User: The target is a CENP-V/GFA domain-containing protein from Pseudomonadota: MSDIYQGSCLCTAVRYELQTAPKAVSHCHCSQCRKGHGALFATYGSVPRGALRILEGADYLTEYPSSESVLRAFCARCGSSLFWSRSQGEFADWISVALATLDTPFTPQKHKHIHLDSAVHGYPHT
The starting binder is a nanobody, numbered sequentially along its chain: QVQLQESGGGLVQAGGSLRLSCAASGNTSNILSTGWYRQAPGKEREFVASIQRRGPAKYADSVKGRFTISRDNAKNTVYLQMNSLKPEDTAVYYCAVRRLNTTRGYIVEDYWGQGTQVTVSS

This is the structural model for those sequences.
């Protein structure tokens, strides 16, 4: 009950709730994450699908199949990237949330960068 | 529940055309995508085409340029226009819907039609 996190898209038409803290927090530098977010990397945390509740705006959610089993959900009204999931396989019961869309403060205990071999060179982040 | 009814199959000569229809009824809210799959005798079911609610159509490489998926939201119907048909397109064609069920979290449910036979003679 005390582990409820709320988030939303840019235009606030889609509003969601996480009923557990996101896990497996990662900063993904792969080209799909960079292109999909228009950013140097994307930060995700994962919850079981049953813990992600859509409070409003489900009819604005659209999925883009970025690979054979990967689906990227976004708001069709404003374009905000919200969720990442697999349609099959070991982690199909989980869904990843773009943590930058959280409105509730969340500080992960553990996080890591992945796919650094695809990271953009030359940007000062040091 | 979503019920799906395919129609438009049949026998056609190679090089010909058919248009399949998939009519959806029941609870048609929050449909994320509708797709077509096919299964030839002795083979596994394979993806043919899909169309997202507000996104792009996607096609298997074997049908690109020959098949076109489209939708009529007023009729809750998705179409597959199949042109330049080949004998290897012979299969039972199934319509499938992915629907977001928000009652139990972010749960996606799959619904399937009964299939319609397409036979392409050489």
């Amino acid at each position: 009950m005390s582990d409820i996190y709320q988030g939303s898209c840019l235009c606030t038409a889609v509003r969601y709730e996480l009923q557990t803290a996101p896990k497996a927090v990662s900063h993904c530098h792969c080209s799909q994450c960079r292109k999909g977010h228009g950013a140097l990397f994307a930060t995700y945390g994962s919850v079981p699908r049953g813990a992600l509740r859509i409070l409003e705006g489900a009819d604005y959610l659209t999925e883009y199949p970025s690979s054979e089993s990967v689906l990227r959900a976004f708001c069709a009204r404003c374009g905000s990237s919200l969720f990442w999931s697999r349609s099959q396989g070991e982690f199909a019961d989980w869904i990843s949330v773009a943590l930058a869309t959280l409105d509730t403060p969340f500080t992960p205990q553990k996080h890591k960068h992945i796919h650094l071999d695809s990271a953009v060179h030359g940007y000062p982040h040091t | 529940q979503v019920q799906l009814q395919e129609s438009g199959g049949g026998l056609v000569q190679a090089g010909g055309s058919l248009r399949l229809s998939c009519a959806a009824s029941g609870n048609t809210s929050n449909i994320l995508s509708t797709g077509w799959y096919r299964q030839a005798p002795g083979k596994e079911r394979e993806f043919v085409a899909s169309i997202q609610r507000r996104g792009p159509a996607k096609y298997a490489d074997s049908v690109k340029g020959r098949f076109t998926i489209s939708r009529d939201n007023a009729k809750n119907t998705v179409y597959l226009q199949m042109n330049s048909l080949k004998p290897e397109d012979t299969a039972v064609y199934y319509c499938a819907v992915r629907r977001l069920n928000t009652t139990r979290g972010y749960i996606v449910e799959d619904y399937w039609g009964q299939g319609t036979q397409v036979t392409v003679s050489s």
How does it sit?

Advisor: All structures and binding outcomes here are computed, with nothing measured. In the binder's CDR3, Tyr106 nestles among the target's Leu52, Ile54, Phe83 and Ile95, makes backbone hydrogen bonds with Arg49 and Leu52, and hydrogen-bonds to Glu63. That glutamate also forms a salt bridge with binder Arg98 and touches Leu32 of CDR1, while binder Thr102 rests against target Ile54. In CDR2, Arg53 hydrogen-bonds to the target backbone at Ala58, Asp59 and Leu61, and Arg54 lies against target Ala76.

User: Each round builds on the best design so far. Is binding preserved, improved or reduced following Y106N+V108I?

Advisor: Greatly reduced, in the prediction, with no reliable placement on the target. Binder Val108 only grazes target Arg49, whereas Tyr106 fills a hydrophobic pocket. Small, polar asparagine is the likelier culprit, though the mutations are not separated.

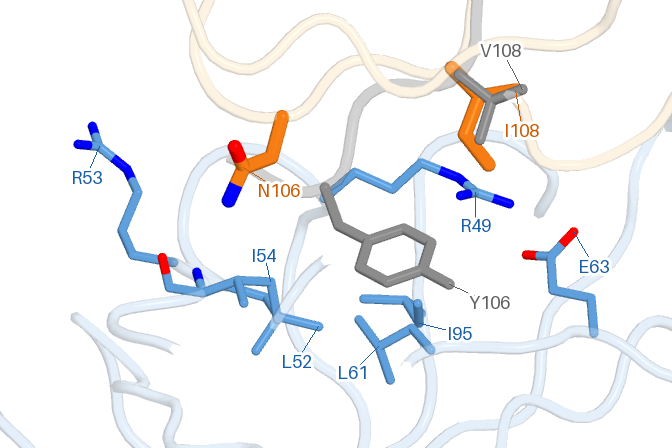
Y106N+V108I overlaid on the earlier pose near target Leu52, Ile54 and Ile95, with old side chains gray, new ones orange and target residues blue. Dashes in these pictures mark polar contacts in a single prediction; some don't hold up in repeat predictions, and the text doesn't count them.

User: If the binder carried K58I, would binding get stronger?

Advisor: Yes, it is predicted to. Lys58 in CDR2 hardly reaches the target's Pro65, while isoleucine settles against it. A compact hydrocarbon probably suits the proline ring better than a flexible, charged chain. K58I is carried forward.

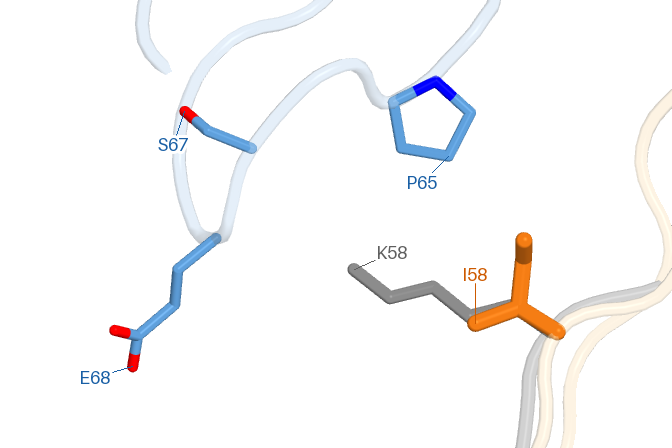
K58I beside target Pro65, Ser67 and Glu68.

User: Is binding worse or better with G105I?

Advisor: Much worse, as modelled, and the pose becomes uncertain. The binder's Gly105 skims target Arg49, Gly50, Leu52 and Arg53. A side chain here may force the loop to shift right beside Tyr106.

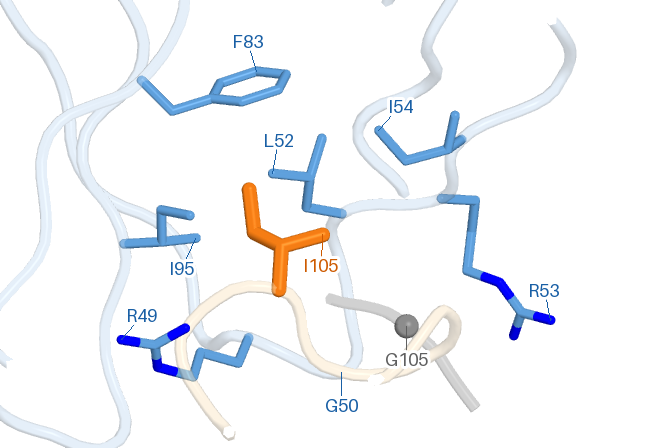
G105I overlaid on the earlier pose near target Arg49, Gly50, Leu52 and Arg53.

User: What does I58W do to binding?

Advisor: It reduces predicted binding. Tryptophan keeps target Pro65 and adds Tyr64, and the binder's Gln52 and Ile107 gain contacts. But binder Arg53 loses its hydrogen bonds to target Ala58 and Asp59, and Thr102 leaves target Ile54. The bulky ring seems to displace the binder.

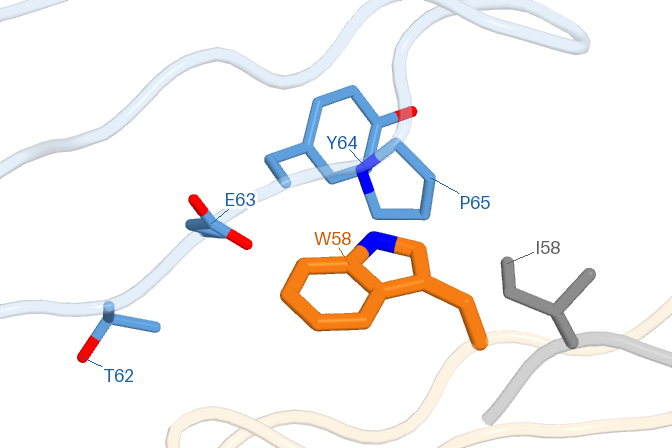
I58W beside target Tyr64 and Pro65.

User: Would R98E strengthen binding?

Advisor: No, it is expected to weaken it sharply, leaving no dependable pose. Binder Arg98 pairs with the target's Glu63, so glutamate presumably turns attraction into repulsion.

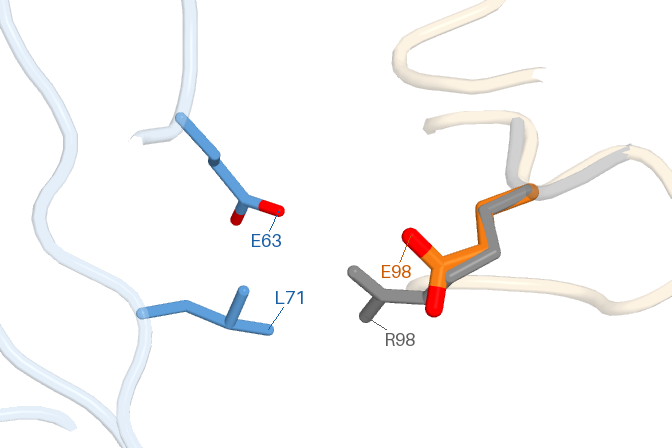
R98E overlaid on the earlier pose near target Glu63 and Leu71.

User: Is Q52K+R53Y worse or better?

Advisor: Far worse by computation, with no clear docking position. Binder Gln52 only brushes target Glu63 and Pro65, but binder Arg53 bonds to the backbone of Ala58, Asp59 and Thr62. Tyrosine probably cannot mimic arginine's hydrogen-bonding tip, though Lys52 may share the blame.

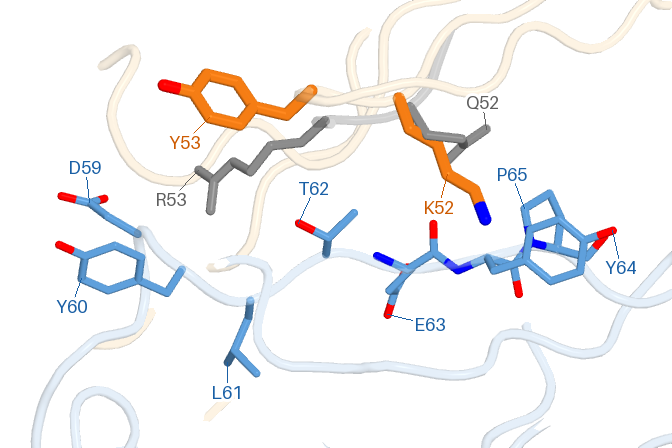
Q52K+R53Y overlaid on the earlier pose along target Asp59 to Pro65.

User: Does G105L preserve, improve or reduce binding?

Advisor: It greatly reduces modelled binding, and the placement is again unreliable. Leucine branches farther from the backbone than isoleucine, yet seems no easier to fit where glycine passes target Gly50 and Leu52.

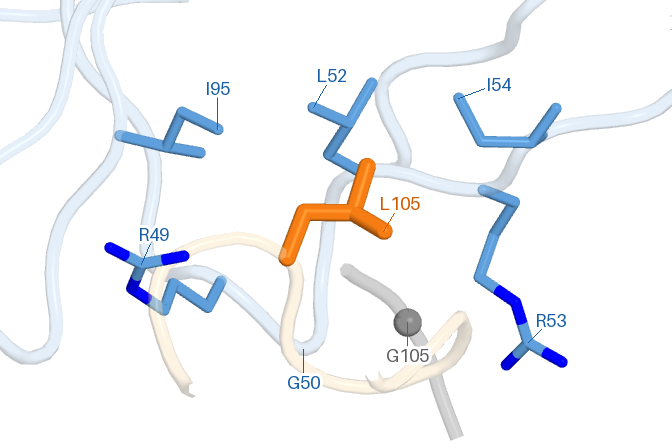
G105L overlaid on the earlier pose near target Gly50, Leu52 and Arg53.

User: With G105D+Y106L, would binding get stronger?

Advisor: No, the prediction is far weaker, without a trustworthy pose. Aspartate puts a charged side chain at the binder's close approach to target Gly50, and leucine lacks tyrosine's ring and its hydroxyl for target Glu63. Either could be responsible.

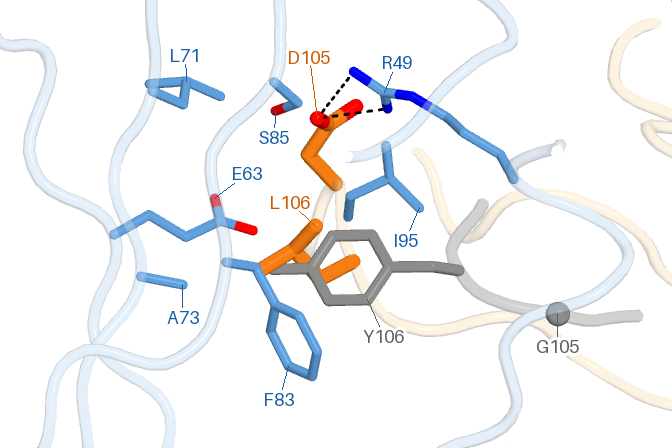
G105D+Y106L with target Arg49, Glu63, Phe83 and Ile95.

User: Is binding worse or better with P56L+R104Q?

Advisor: Better, as predicted. The binder's Pro56 has no lasting contact, whereas leucine reaches the ring of target Tyr64. Gln104, like the arginine it replaces, only grazes target Gly50 and Arg53. The new hydrophobic contact may help, as may removing a positive charge near a target arginine. Both mutations are kept.

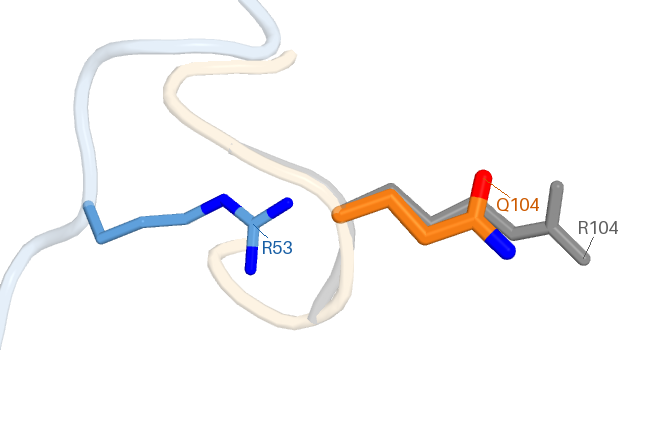
R104Q beside target Arg53.

User: How does binding fare following I58Y+G105Y?

Advisor: It is reduced in the model. Binder Tyr58 touches target Tyr64 and Pro65, and Tyr105 lies against target Gly50, Leu52 and Arg53, so a side chain can be accommodated there. Other contacts form too, including a backbone bond from binder Gln104 to target Ile54. However, binder Leu56 loses Tyr64, Thr102 loses Ile54, and Tyr106 loses a backbone bond to Arg49. The rings seem to fit at the expense of existing contacts.

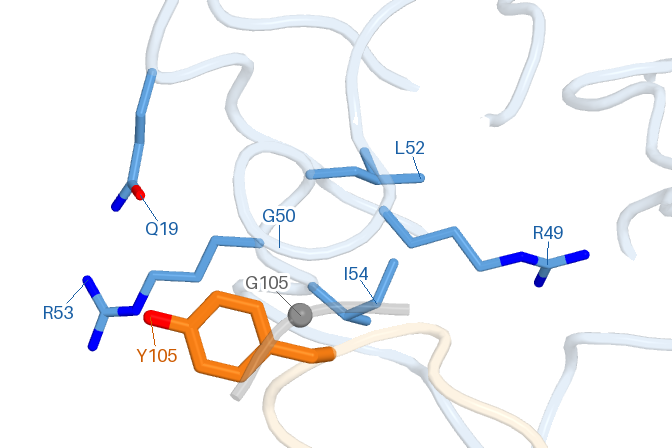
G105Y beside target Gly50, Leu52 and Arg53.

User: If the binder carried R53K+V108S, would it bind more strongly?

Advisor: No, it is predicted to bind much more weakly. Binder Lys53 keeps arginine's hydrogen bonds to target Ala58, Asp59 and Leu61, and Ser108 brushes Arg49 and Glu63 as valine does. The contacts don't explain the drop.

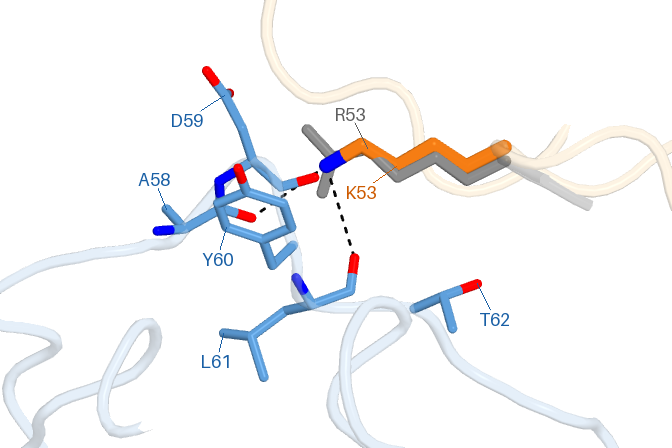
R53K beside target Ala58, Asp59 and Leu61.

User: Worse or better with N30L+Y106L?

Advisor: Much worse in the computation, with no settled pose. Asn30 in CDR1 only skirts target Ala58 and Asp59. Losing the binder's Tyr106 from its pocket probably matters more, though leucine there again comes with a second mutation.

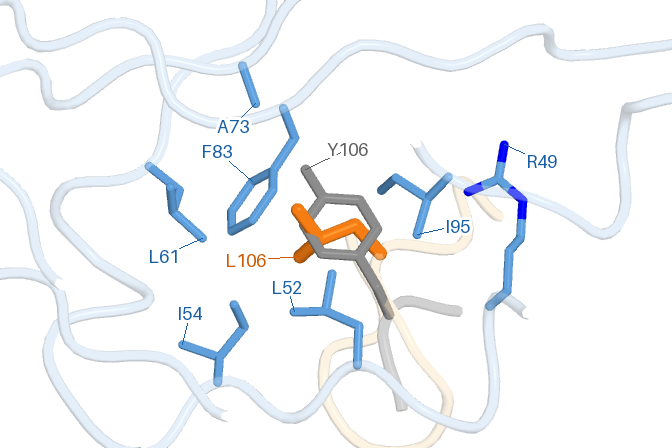
Y106L among target Leu52, Ile54, Phe83 and Ile95.

User: Is binding preserved, improved or reduced by R54H?

Advisor: Improved, according to the prediction. Binder Arg54 bonds to the backbone of target Asp59 and touches Ala76. Histidine instead hydrogen-bonds with Thr62, through backbone and side chain, and rests against Thr62 and Phe74. Its short, polar ring seems well matched to a hydroxyl beside an aromatic residue. R54H joins the best design so far.

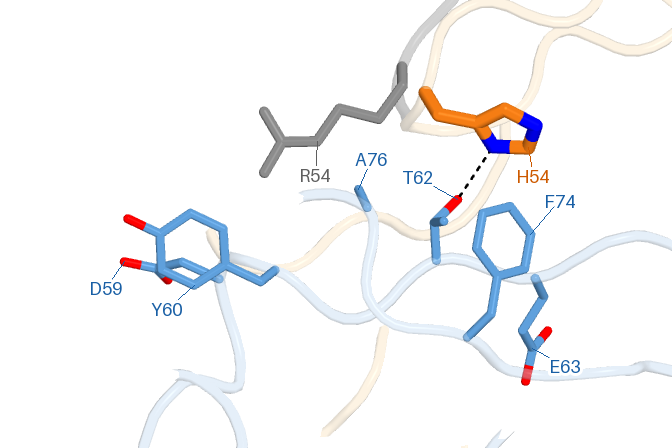
R54H beside target Asp59, Thr62, Phe74 and Ala76.

User: Would Y106W make binding stronger?

Advisor: No, modelled binding falls steeply and the pose is in doubt. Tryptophan is aromatic, but larger and without the hydroxyl that can bond to target Glu63. Together with the earlier replacements, this suggests the pocket suits tyrosine specifically.

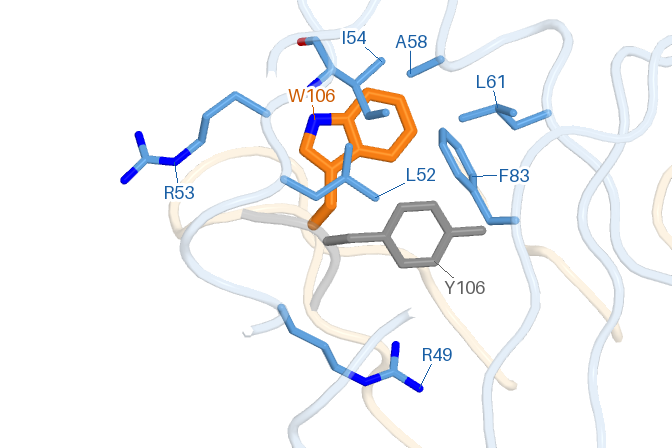
Y106W overlaid on the earlier pose near target Leu52, Ile54, Leu61 and Phe83.

User: Is G105A worse or better?

Advisor: Far worse, as computed, with no convincing placement. Even a methyl group is costly beside target Gly50 and Leu52. Since tyrosine does fit with rearrangement, size alone cannot be the reason, and the loop may rely on glycine's backbone freedom.

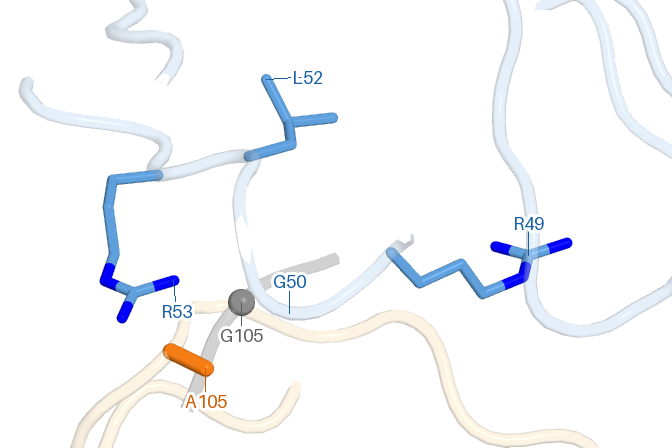
G105A beside target Arg49, Gly50, Leu52 and Arg53.

User: What happens to binding following L32I?

Advisor: It is predicted to drop greatly. Isoleucine still touches target Glu63, and binder Leu100 gains Leu61. But binder Gln52 leaves target Pro65, and His54 loses its backbone bond to Thr62. Branching nearer the backbone may nudge CDR2, though these shifts seem small for such a loss.

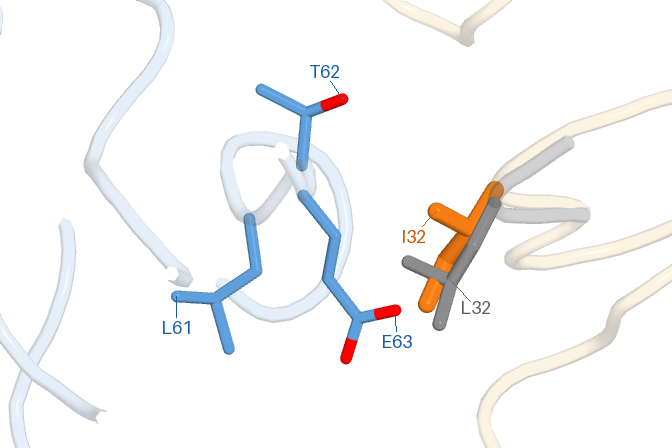
L32I beside target Leu61, Thr62 and Glu63.

User: With Q104R+D110Q, would binding get stronger?

Advisor: No, it is expected to stay about the same, so neither is kept. The restored binder Arg104 merely grazes target Arg49, Gly50 and Arg53, and position 110 makes no stable contact either way, though binder Arg98 slips off target Leu71. This hints that Leu56 drives the earlier paired gain, without isolating it.

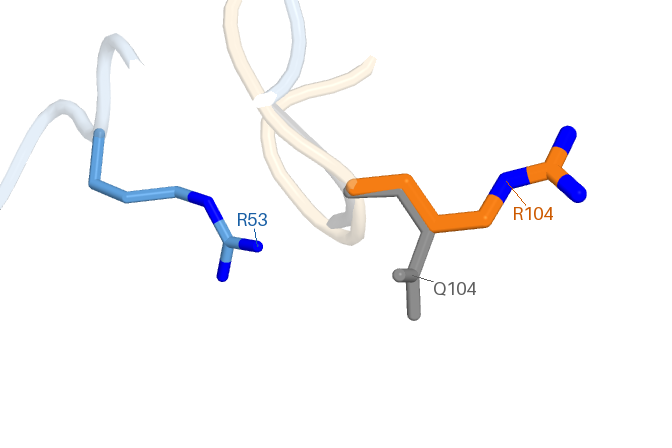
Q104R beside target Arg53.

User: Which design is best overall?

Advisor: The one carrying R54H+P56L+K58I+R104Q, which has a confidently modelled interface and is predicted to bind far better than the start: QVQLQESGGGLVQAGGSLRLSCAASGNTSNILSTGWYRQAPGKEREFVASIQRHGLAIYADSVKGRFTISRDNAKNTVYLQMNSLKPEDTAVYYCAVRRLNTTQGYIVEDYWGQGTQVTVSS

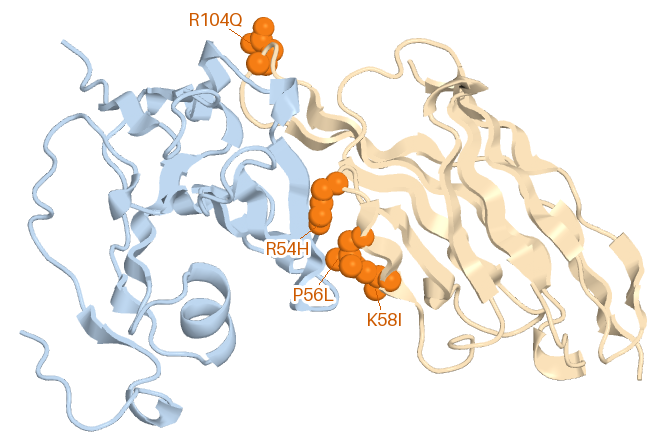
The final complex, with the target pale blue, the binder pale orange and side chains that differ from the start as orange spheres.

User: What does this target want from a binder?

Advisor: In CDR3, the predictions favor Tyr106 in the pocket of target Leu52, Ile54, Phe83 and Ile95, with glycine just before it. They favor positive Arg98 facing target Glu63, and Leu32 of CDR1 against the same glutamate.

In CDR2, they favor keeping Arg53 against the target backbone around Asp59, although its replacements appear only in pairs. The gains come nearby, with histidine at binder position 54 for target Thr62 and Phe74, isoleucine at 58 for Pro65, and probably leucine at 56 for Tyr64. Binder positions 104 and 110 appear more forgiving.

They disfavor replacing the binder's Tyr106 or Gly105, a negative charge at 98, isoleucine at 32, and large rings at 58, where added contacts come with the loss of established ones.